The starting design was a 70-residue minibinder that lay with two helices against a largely helical face of the toxin VapC from unclassified Candidatus Bathyarchaeota. All structures and binding outcomes described here came from a structure prediction model, and none was measured experimentally.

Target sequence: MTLLFDASSIFEALIRGNVRVLNKNYTLDIARYELGNILWRRRILVGDIDDEEYARLADLIKRTLRLLNIIGIECHEQEILKIAKEFKITFYDSAYVFVAKAKKIPFVTEDEKLKRKIGDYVKATSIEEIIKTSQD

Starting binder sequence: MRELSAAERRRRRREANGEWRRMPENLPPVLEWLYSEARRAMAEGSGESIEHAEALLDLAEAWIDLFADA

Computed backbone of the complex, before any changes:
Amino acid sequence: MTLLFDASSIFEALIRGNVRVLNKNYTLDIARYELGNILWRRRILVGDIDDEEYARLADLIKRTLRLLNIIGIECHEQEILKIAKEFKITFYDSAYVFVAKAKKIPFVTEDEKLKRKIGDYVKATSIEEIIKTSQD
Amino acid sequence: MRELSAAERRRRRREANGEWRRMPENLPPVLEWLYSEARRAMAEGSGESIEHAEALLDLAEAWIDLFADA
């Protein structure tokens, strides 16, 4: 099954220790920046990881992203903005929604509010739902 | 073995509700899948499959390193 993951779902898969669901699937290049910000927030704002953990987790994320096909949004900014306006979501969230719609693949996110806002426009799911289905 | 205080439990719950969750402490399932998939990719034998196997093995090293003793 071909899936598009956002940063929230990639991070959740890592936390659960399940990189299998990510293998050969898709994300956007903006996920690199979003994942970096997640780690930065943990180290600098919350302080619940030390410098050594920060470096090792950054390396883990870098190597995990190599399992994914990373897609750009080249020349689609106007279409993405139309989606952002229609569903009243951020440009970044709209980029994921646009790509999932264009490729006709499910969007995997941990953002329940986003899933409610976009409704049936694209199929949206979570890491937990995917793991449950693969176990069957 | 120390009992956690109520304040400590509230702090840990707040951490779990944020963007941070406990990384898995058990390496064998992650490593087992990574090594098995790398072997499968190597058996396919194409340049692309071999590069993917290398990515899987590099990721396995990062998992080991994350949980290595100081």

On the binder's first helix, Trp20 rested against target Phe11, Ile49 and Leu57, while Val30, Trp33 and Leu34 covered the stretch from target Gly17 to Asn23. The second helix laid Leu59, Ala62, Trp63 and Leu66 along a nonpolar surface that included target Val19, Leu57, Leu60 and Leu67. Beside them, binder Asp58 and Glu61 formed salt bridges with target Arg66 and Arg63, respectively. Each candidate carried substitutions in the binder and was compared with the parent sequence, the best design up to that point.

The first candidate changed Gly18, a first-helix residue with no steady target contact, to Gln. By the model, it was about as likely to bind as the parent sequence, which was kept. Gln18 also stayed clear of the target, and the hydrogen bond from binder Glu37 to target Asn23 disappeared without apparent cost.

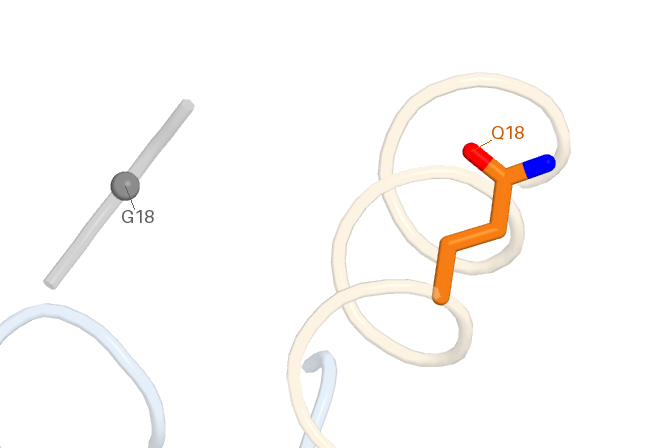
Gly18 to Gln, with the old binder laid onto the new pose and no target residue near enough to draw; close-ups show old side chains in gray, new ones in orange and target residues in blue. The close-ups each come from a single predicted structure, whose polar contacts are dashed; only those that persist from model to model count as bonds in the text.

Leu59 to Arg altered a second-helix residue that packed against target Val19, Arg63, Thr64 and Leu67. The model rated this candidate far less likely to bind, and it was dropped. It had no reliable pose from which to read contacts. The substitution probably forced a long, charged side chain into a mostly nonpolar site, next to the positive charge of target Arg63.

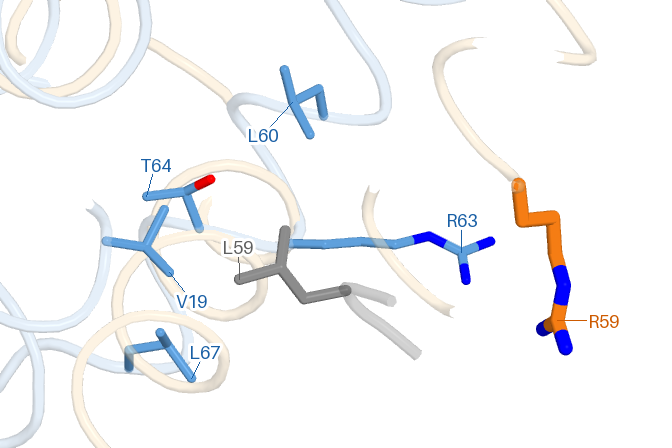
Leu59 to Arg, laid onto the earlier pose, with target Val19, Leu60, Arg63, Thr64 and Leu67.

The noncontacting Gly18 was next changed to Pro. The predicted likelihood of binding hardly moved, and the parent sequence stayed. Pro18 did not reach the target. Binder Arg9 and Arg13 gained salt bridges to target Glu52 and Glu53, while Trp20 lost contact with target Leu57, and Trp33 and Leu34 with target Val19. These gains and losses may have offset each other.

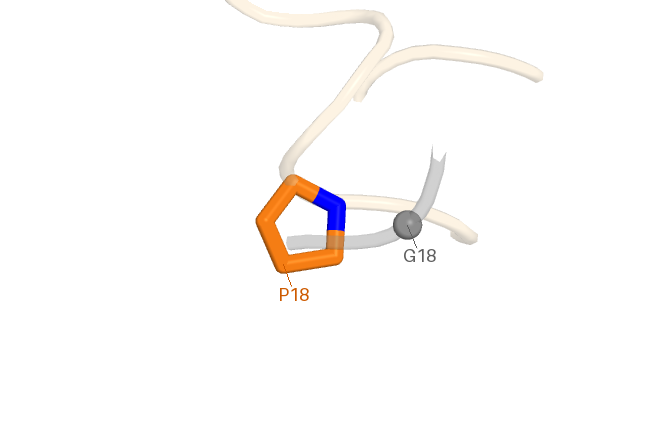
Gly18 to Pro, with the old binder laid onto the new pose and no target residue within drawing range.

Arg21 to Thr, Ala62 to Val and Leu66 to Tyr were made together. Arg21 had no steady contact, whereas Ala62 lay against target Leu60, and Leu66 against target Arg56 and Leu57. Binding was less likely by the model, and the candidate was set aside. No pose could be trusted. The larger side chains at 62 and 66 may have crowded the interface, although no substitution was tested alone.

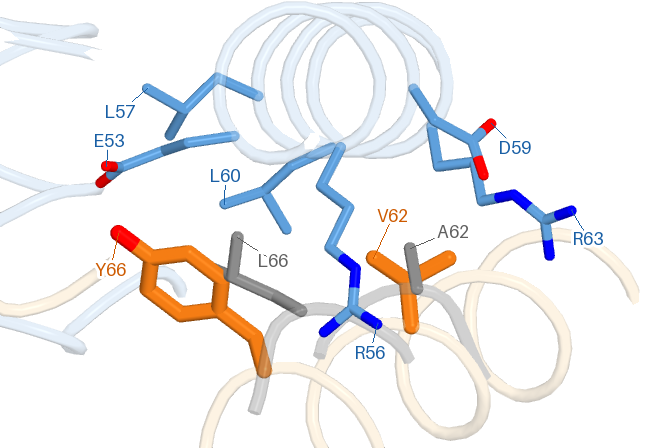
Leu66 to Tyr and Ala62 to Val, with target Glu53, Arg56, Leu57, Asp59, Leu60 and Arg63.

Another candidate combined Glu19 to Asp, Trp20 to Phe and Ala55 to Arg. Glu19 had only grazed target Ile15 and Arg42, Trp20 had packed against target Phe11, Ile49 and Leu57, and Ala55 against target Arg66. The model found it more likely to bind, and it became the parent sequence. Asp19 formed a salt bridge with target Arg42, and Phe20 settled against target Ile15 and Leu57. Arg55 kept the contact with target Arg66 despite their like charges, and binder Glu37 lost its bond to target Asn23. The new salt bridge was a plausible contributor, but the credit could not be divided.

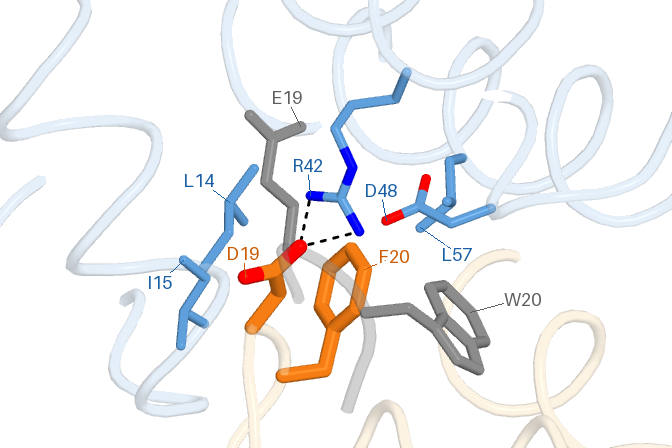
Trp20 to Phe and Glu19 to Asp, with the old binder laid onto the new pose, beside target Leu14, Ile15, Arg42, Asp48 and Leu57.

Pro24, in the first helix and without steady target contact, was changed to Leu. This candidate was far more likely to bind, by the model, and was carried forward as the parent sequence. Leu24 made no steady contact either. Nearby, binder Asp19 came to rest on target Ile15, while Phe20 left that residue and met target Glu53. Proline lacks the backbone hydrogen that a regular helix needs, so its removal may have steadied this segment. Since proline had been tolerated at 18, any such effect presumably depended on position.

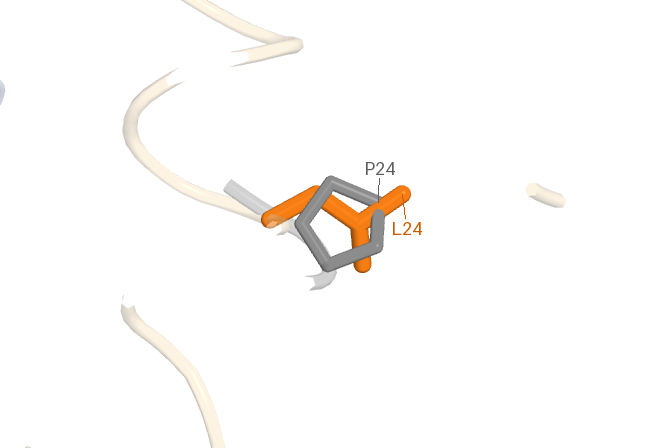
Pro24 to Leu, with no target residue close enough to appear.

Gly18 to Pro was then combined with Asp58 to Glu and Ala60 to Arg. Of these, only Asp58 had engaged the target, through a backbone hydrogen bond with Arg63 and a salt bridge with Arg66. The model judged binding about equally likely, so nothing was adopted. Pro18 and Arg60 stayed off the target. Glu58 paired with target Arg63 as binder Glu61 lost that salt bridge, suggesting that one acid could stand in for the other.

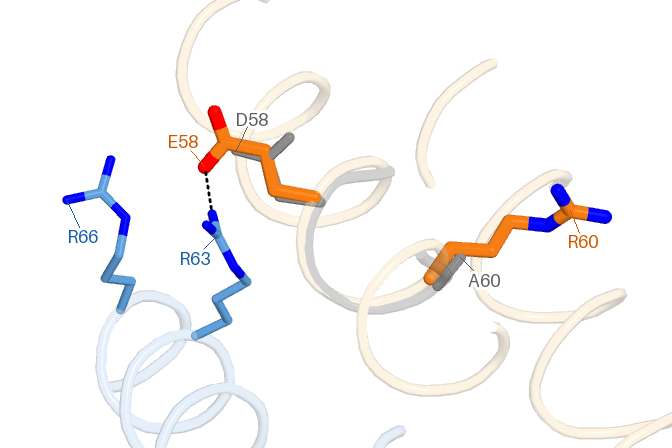
Asp58 to Glu and Ala60 to Arg, with target Arg63 and Arg66.

The next candidate carried His52 to Met, Leu56 to Gln and Leu59 to Val. His52 had hydrogen-bonded to target Asn23 and touched Lys24 and Leu67. Leu56 had also touched target Leu67, and Leu59 had filled the site by target Val19. The predicted chance of binding was essentially unchanged, and the parent sequence was retained. Met52 lay against target Lys24, Gln56 took over the bond to target Asn23, and Val59 touched target Arg63 and Leu67. In this combination, position 59 accepted a smaller residue, perhaps because it remained nonpolar.

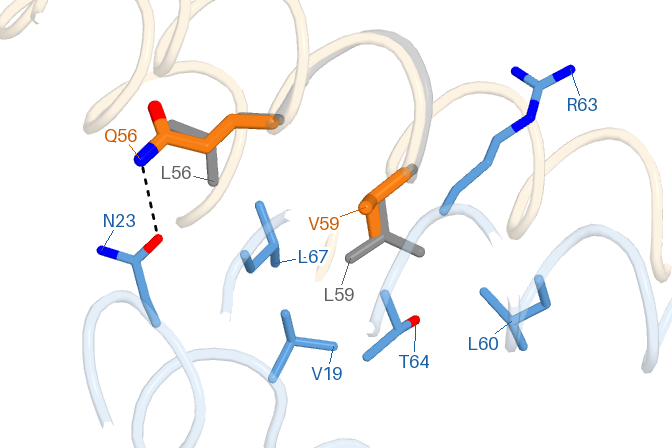
Leu59 to Val and Leu56 to Gln, with target Val19, Asn23, Leu60, Arg63, Thr64 and Leu67.

Glu32 to Asp shortened a first-helix side chain that had no steady contact. Binding was neither more nor less likely by the model, and the substitution was not kept. Asp32 preserved the charge and likewise stayed off the target.

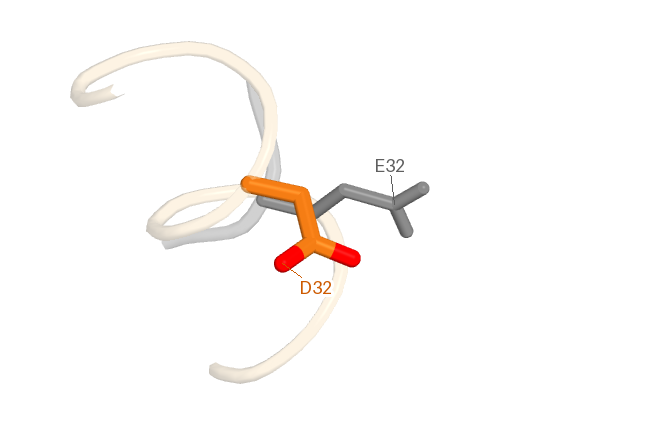
Glu32 to Asp, with no target residue near enough to show.

Trp33, which lay across target Val19, Arg20 and Asn23, was changed to Tyr. The model rated the candidate about as likely to bind, leaving the parent sequence in place. Tyr33 kept those contacts and added a hydrogen bond to target Asn23. Either aromatic ring appeared sufficient to cover this patch.

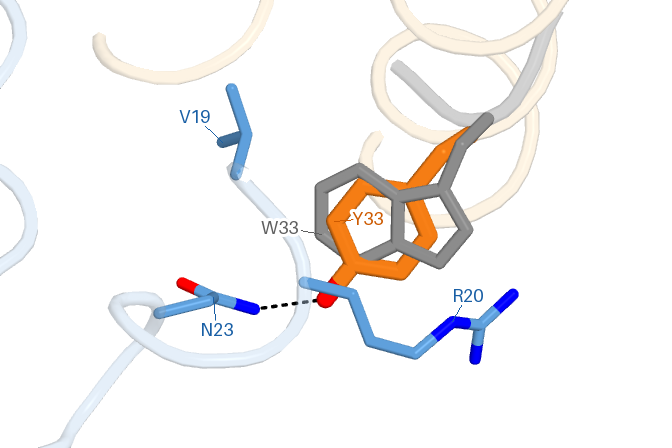
Trp33 to Tyr, with target Val19, Arg20 and Asn23.

Ala16 to Asp, Asp65 to Trp and Leu66 to Met followed. Ala16 had no steady contact, Asp65 made a backbone hydrogen bond with target Arg56, and Leu66 packed against target Arg56 and Leu57. The predicted likelihood of binding stayed level, and the parent sequence stood. Asp16 remained off the target, and Met66 reproduced the leucine's contacts, as a flexible nonpolar side chain might. Trp65 kept the backbone bond and spread over target Ala55, Arg56 and Asp59, with no net benefit to the candidate.

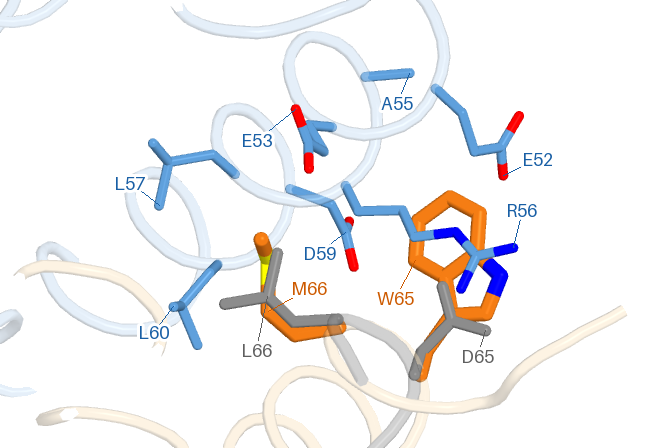
Asp65 to Trp and Leu66 to Met, with target Glu52, Glu53, Ala55, Arg56, Leu57, Asp59 and Leu60.

A further candidate changed Arg12 to Met, Leu56 to Thr and Ala68 to Gly. Arg12 had no steady contact, Leu56 rested on target Leu67, and Ala68, in the terminal loop, brushed target Arg56. By the model it was less likely to bind, and it was discarded. Met12 stayed off the target, and Gly68 made a backbone bond with target Arg56. Thr56 scarcely reached target Leu67, which binder His52 also left. Thinner packing there may have mattered, although the candidate with Gln56 had given up both contacts without penalty.

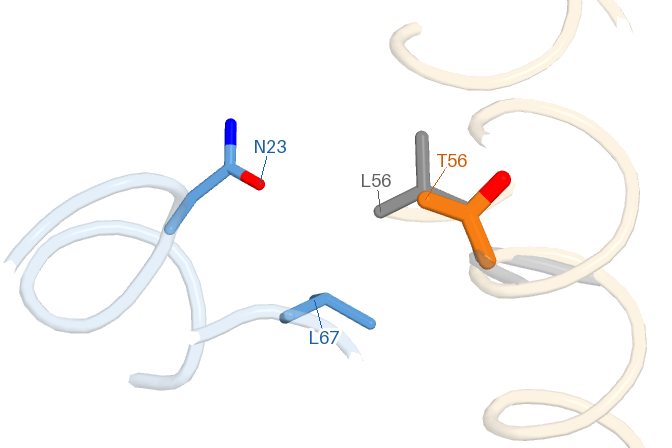
Leu56 to Thr, with target Asn23 and Leu67.

Met42, a first-helix residue without steady contact, was changed to Glu. The model saw binding as about equally likely, and the parent sequence was kept. Glu42 found no partner on the target, which probably explained why the added charge mattered little.

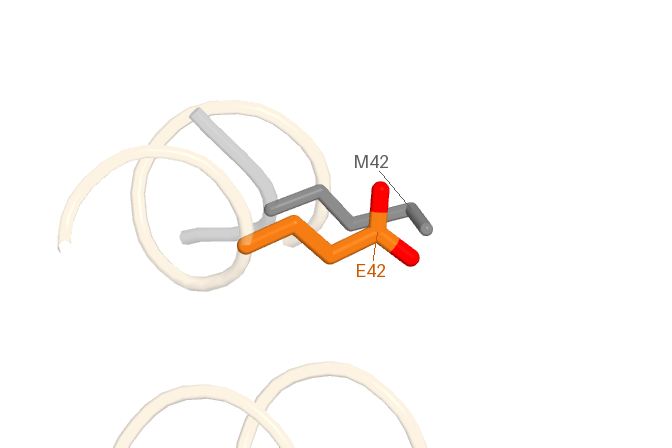
Met42 to Glu, with no target residue in drawing range.

Met23 to Trp, Glu61 to His and Asp69 to Tyr were introduced together. Met23 had packed against target Leu14 and Ile15, and Glu61 had paired with target Arg63. Asp69, in the terminal loop, had paired with target Arg56 while lying near the like-charged Glu52. Binding became far less likely by the model, and the candidate was rejected. His61 made no steady contact, while Tyr69 hydrogen-bonded to target Asp50 and lay over Glu52, Glu53 and Arg56. Trp23 touched target Ile15 and Leu57, and binder Phe20 lost its hold on target Ile49 and Leu57. The bulky tryptophan may have displaced Phe20, but its effect could not be separated from the loss of the acids.

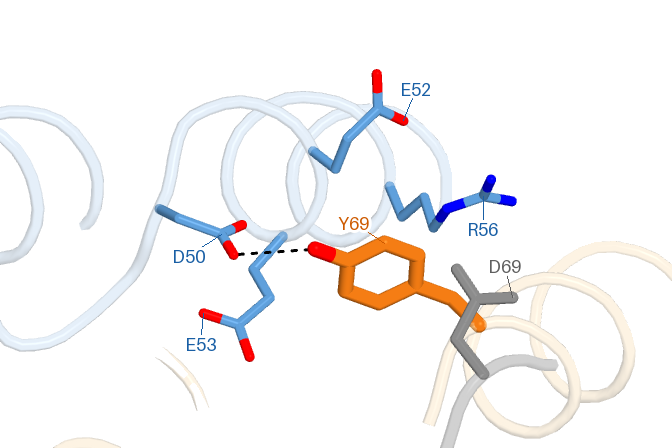
Asp69 to Tyr, with target Asp50, Glu52, Glu53 and Arg56.

Asn26 to Tyr, His52 to Asn and Arg55 to Tyr formed the next set. Asn26 had hydrogen-bonded to the backbone of target Arg16 and touched Gly17. His52 had engaged target Asn23, Lys24 and Leu67, and Arg55 had lain against target Arg66. The model found this candidate far less likely to bind, and it was not kept. Tyr26 covered target Arg16 and Gly17 without the hydrogen bond, Asn52 only skimmed the histidine's former partners, and Tyr55 stayed on target Arg66. Losing the polar anchors at both 26 and 52 was a possible cause.

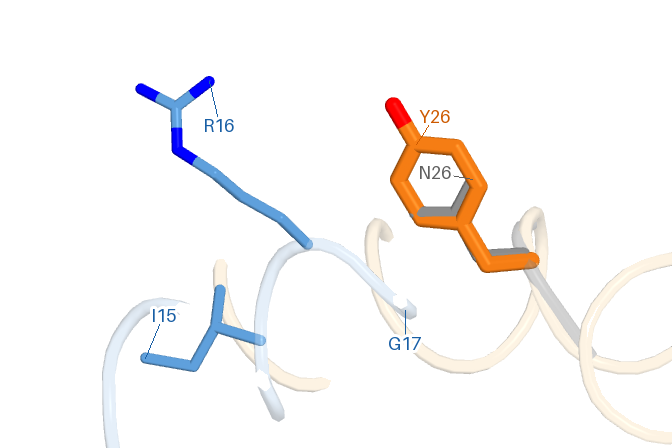
Asn26 to Tyr, with target Ile15, Arg16 and Gly17.

Asp19 to Leu was combined with Leu56 to Phe and Glu61 to Gly. Asp19 had touched target Ile15 and paired with Arg42, Leu56 had rested on target Leu67, and Glu61 had paired with target Arg63. The candidate was less likely to bind, according to the model, and the parent sequence remained. Leu19 packed against target Phe11, Ile15 and Arg42, and Gly61 had no steady contact. Phe56 occupied target Asn23 and Leu67 as binder His52 lost its contacts. The added packing may not have made up for the lost polar interactions, and glycine may have loosened the helix.

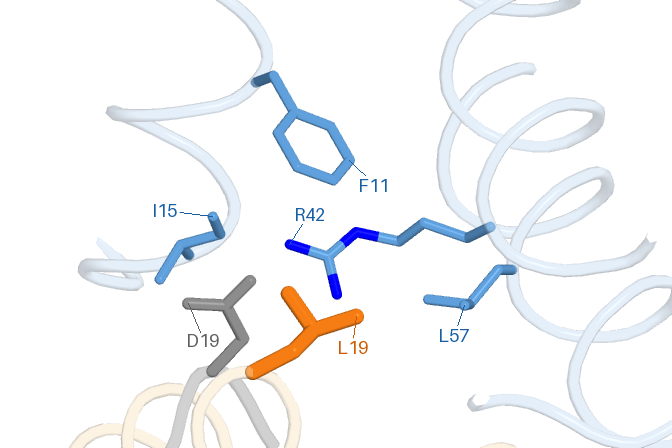
Asp19 to Leu, with target Phe11, Ile15, Arg42 and Leu57.

Another candidate carried Arg12 to Ile, Val30 to Thr and Asp65 to Pro. Arg12 had no steady contact, Val30 lay on target Gly17, and Asp65 made the backbone bond with target Arg56. By the model, binding was far less likely, and the candidate was dropped. Ile12 touched target Val46, Thr30 hydrogen-bonded to the backbone of target Gly17, and Pro65 kept the backbone bond. These contacts did not explain the decline. Proline may have strained the end of the second helix, where tryptophan had been tolerated.

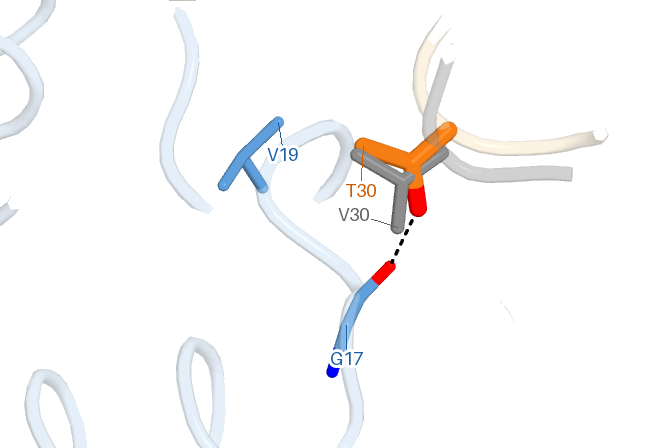
Val30 to Thr, with target Gly17 and Val19.

The best design overall was the candidate that added Pro24 to Leu to the earlier Glu19 to Asp, Trp20 to Phe and Ala55 to Arg. By the model, it was far more likely to bind than the starting design, and its interface was predicted with confidence.

Final binder sequence: MRELSAAERRRRRREANGDFRRMLENLPPVLEWLYSEARRAMAEGSGESIEHAERLLDLAEAWIDLFADA

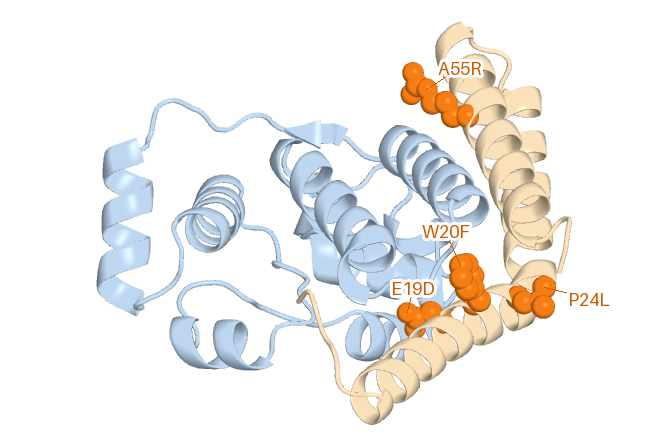
The final complex, with the target in pale blue, the binder in pale orange and the side chains that differ from the start as orange spheres.

The predictions favored a binder that covered the target's nonpolar surface, from Leu14, Ile15 and Val19 to Leu57, Leu60 and Leu67, with closely fitting side chains. In the best design these were Phe20, Met23, Val30, Trp33, Leu34, Leu56, Leu59, Ala62, Trp63 and Leu66, although Leu34 and Trp63 were never varied. Tyr served equally well at 33, and Val at 59 and Met at 66 were tolerated in combinations. Around this core, the favored design placed acids at 19, 58, 61 and 69, facing target Arg42, Arg66, Arg63 and Arg56, and hydrogen-bonding residues at 26 and 52, facing the target's Arg16 backbone and Asn23. The clearest things to avoid, each shown by a single substitution, were Arg at 59 and Pro at 24, even though the latter made no steady contact with the target. On the weaker evidence of combined substitutions, the predictions also disfavored bulkier residues at 23, 26 and 62, Tyr at 66, Pro at 65, and the removal of several polar anchors at once.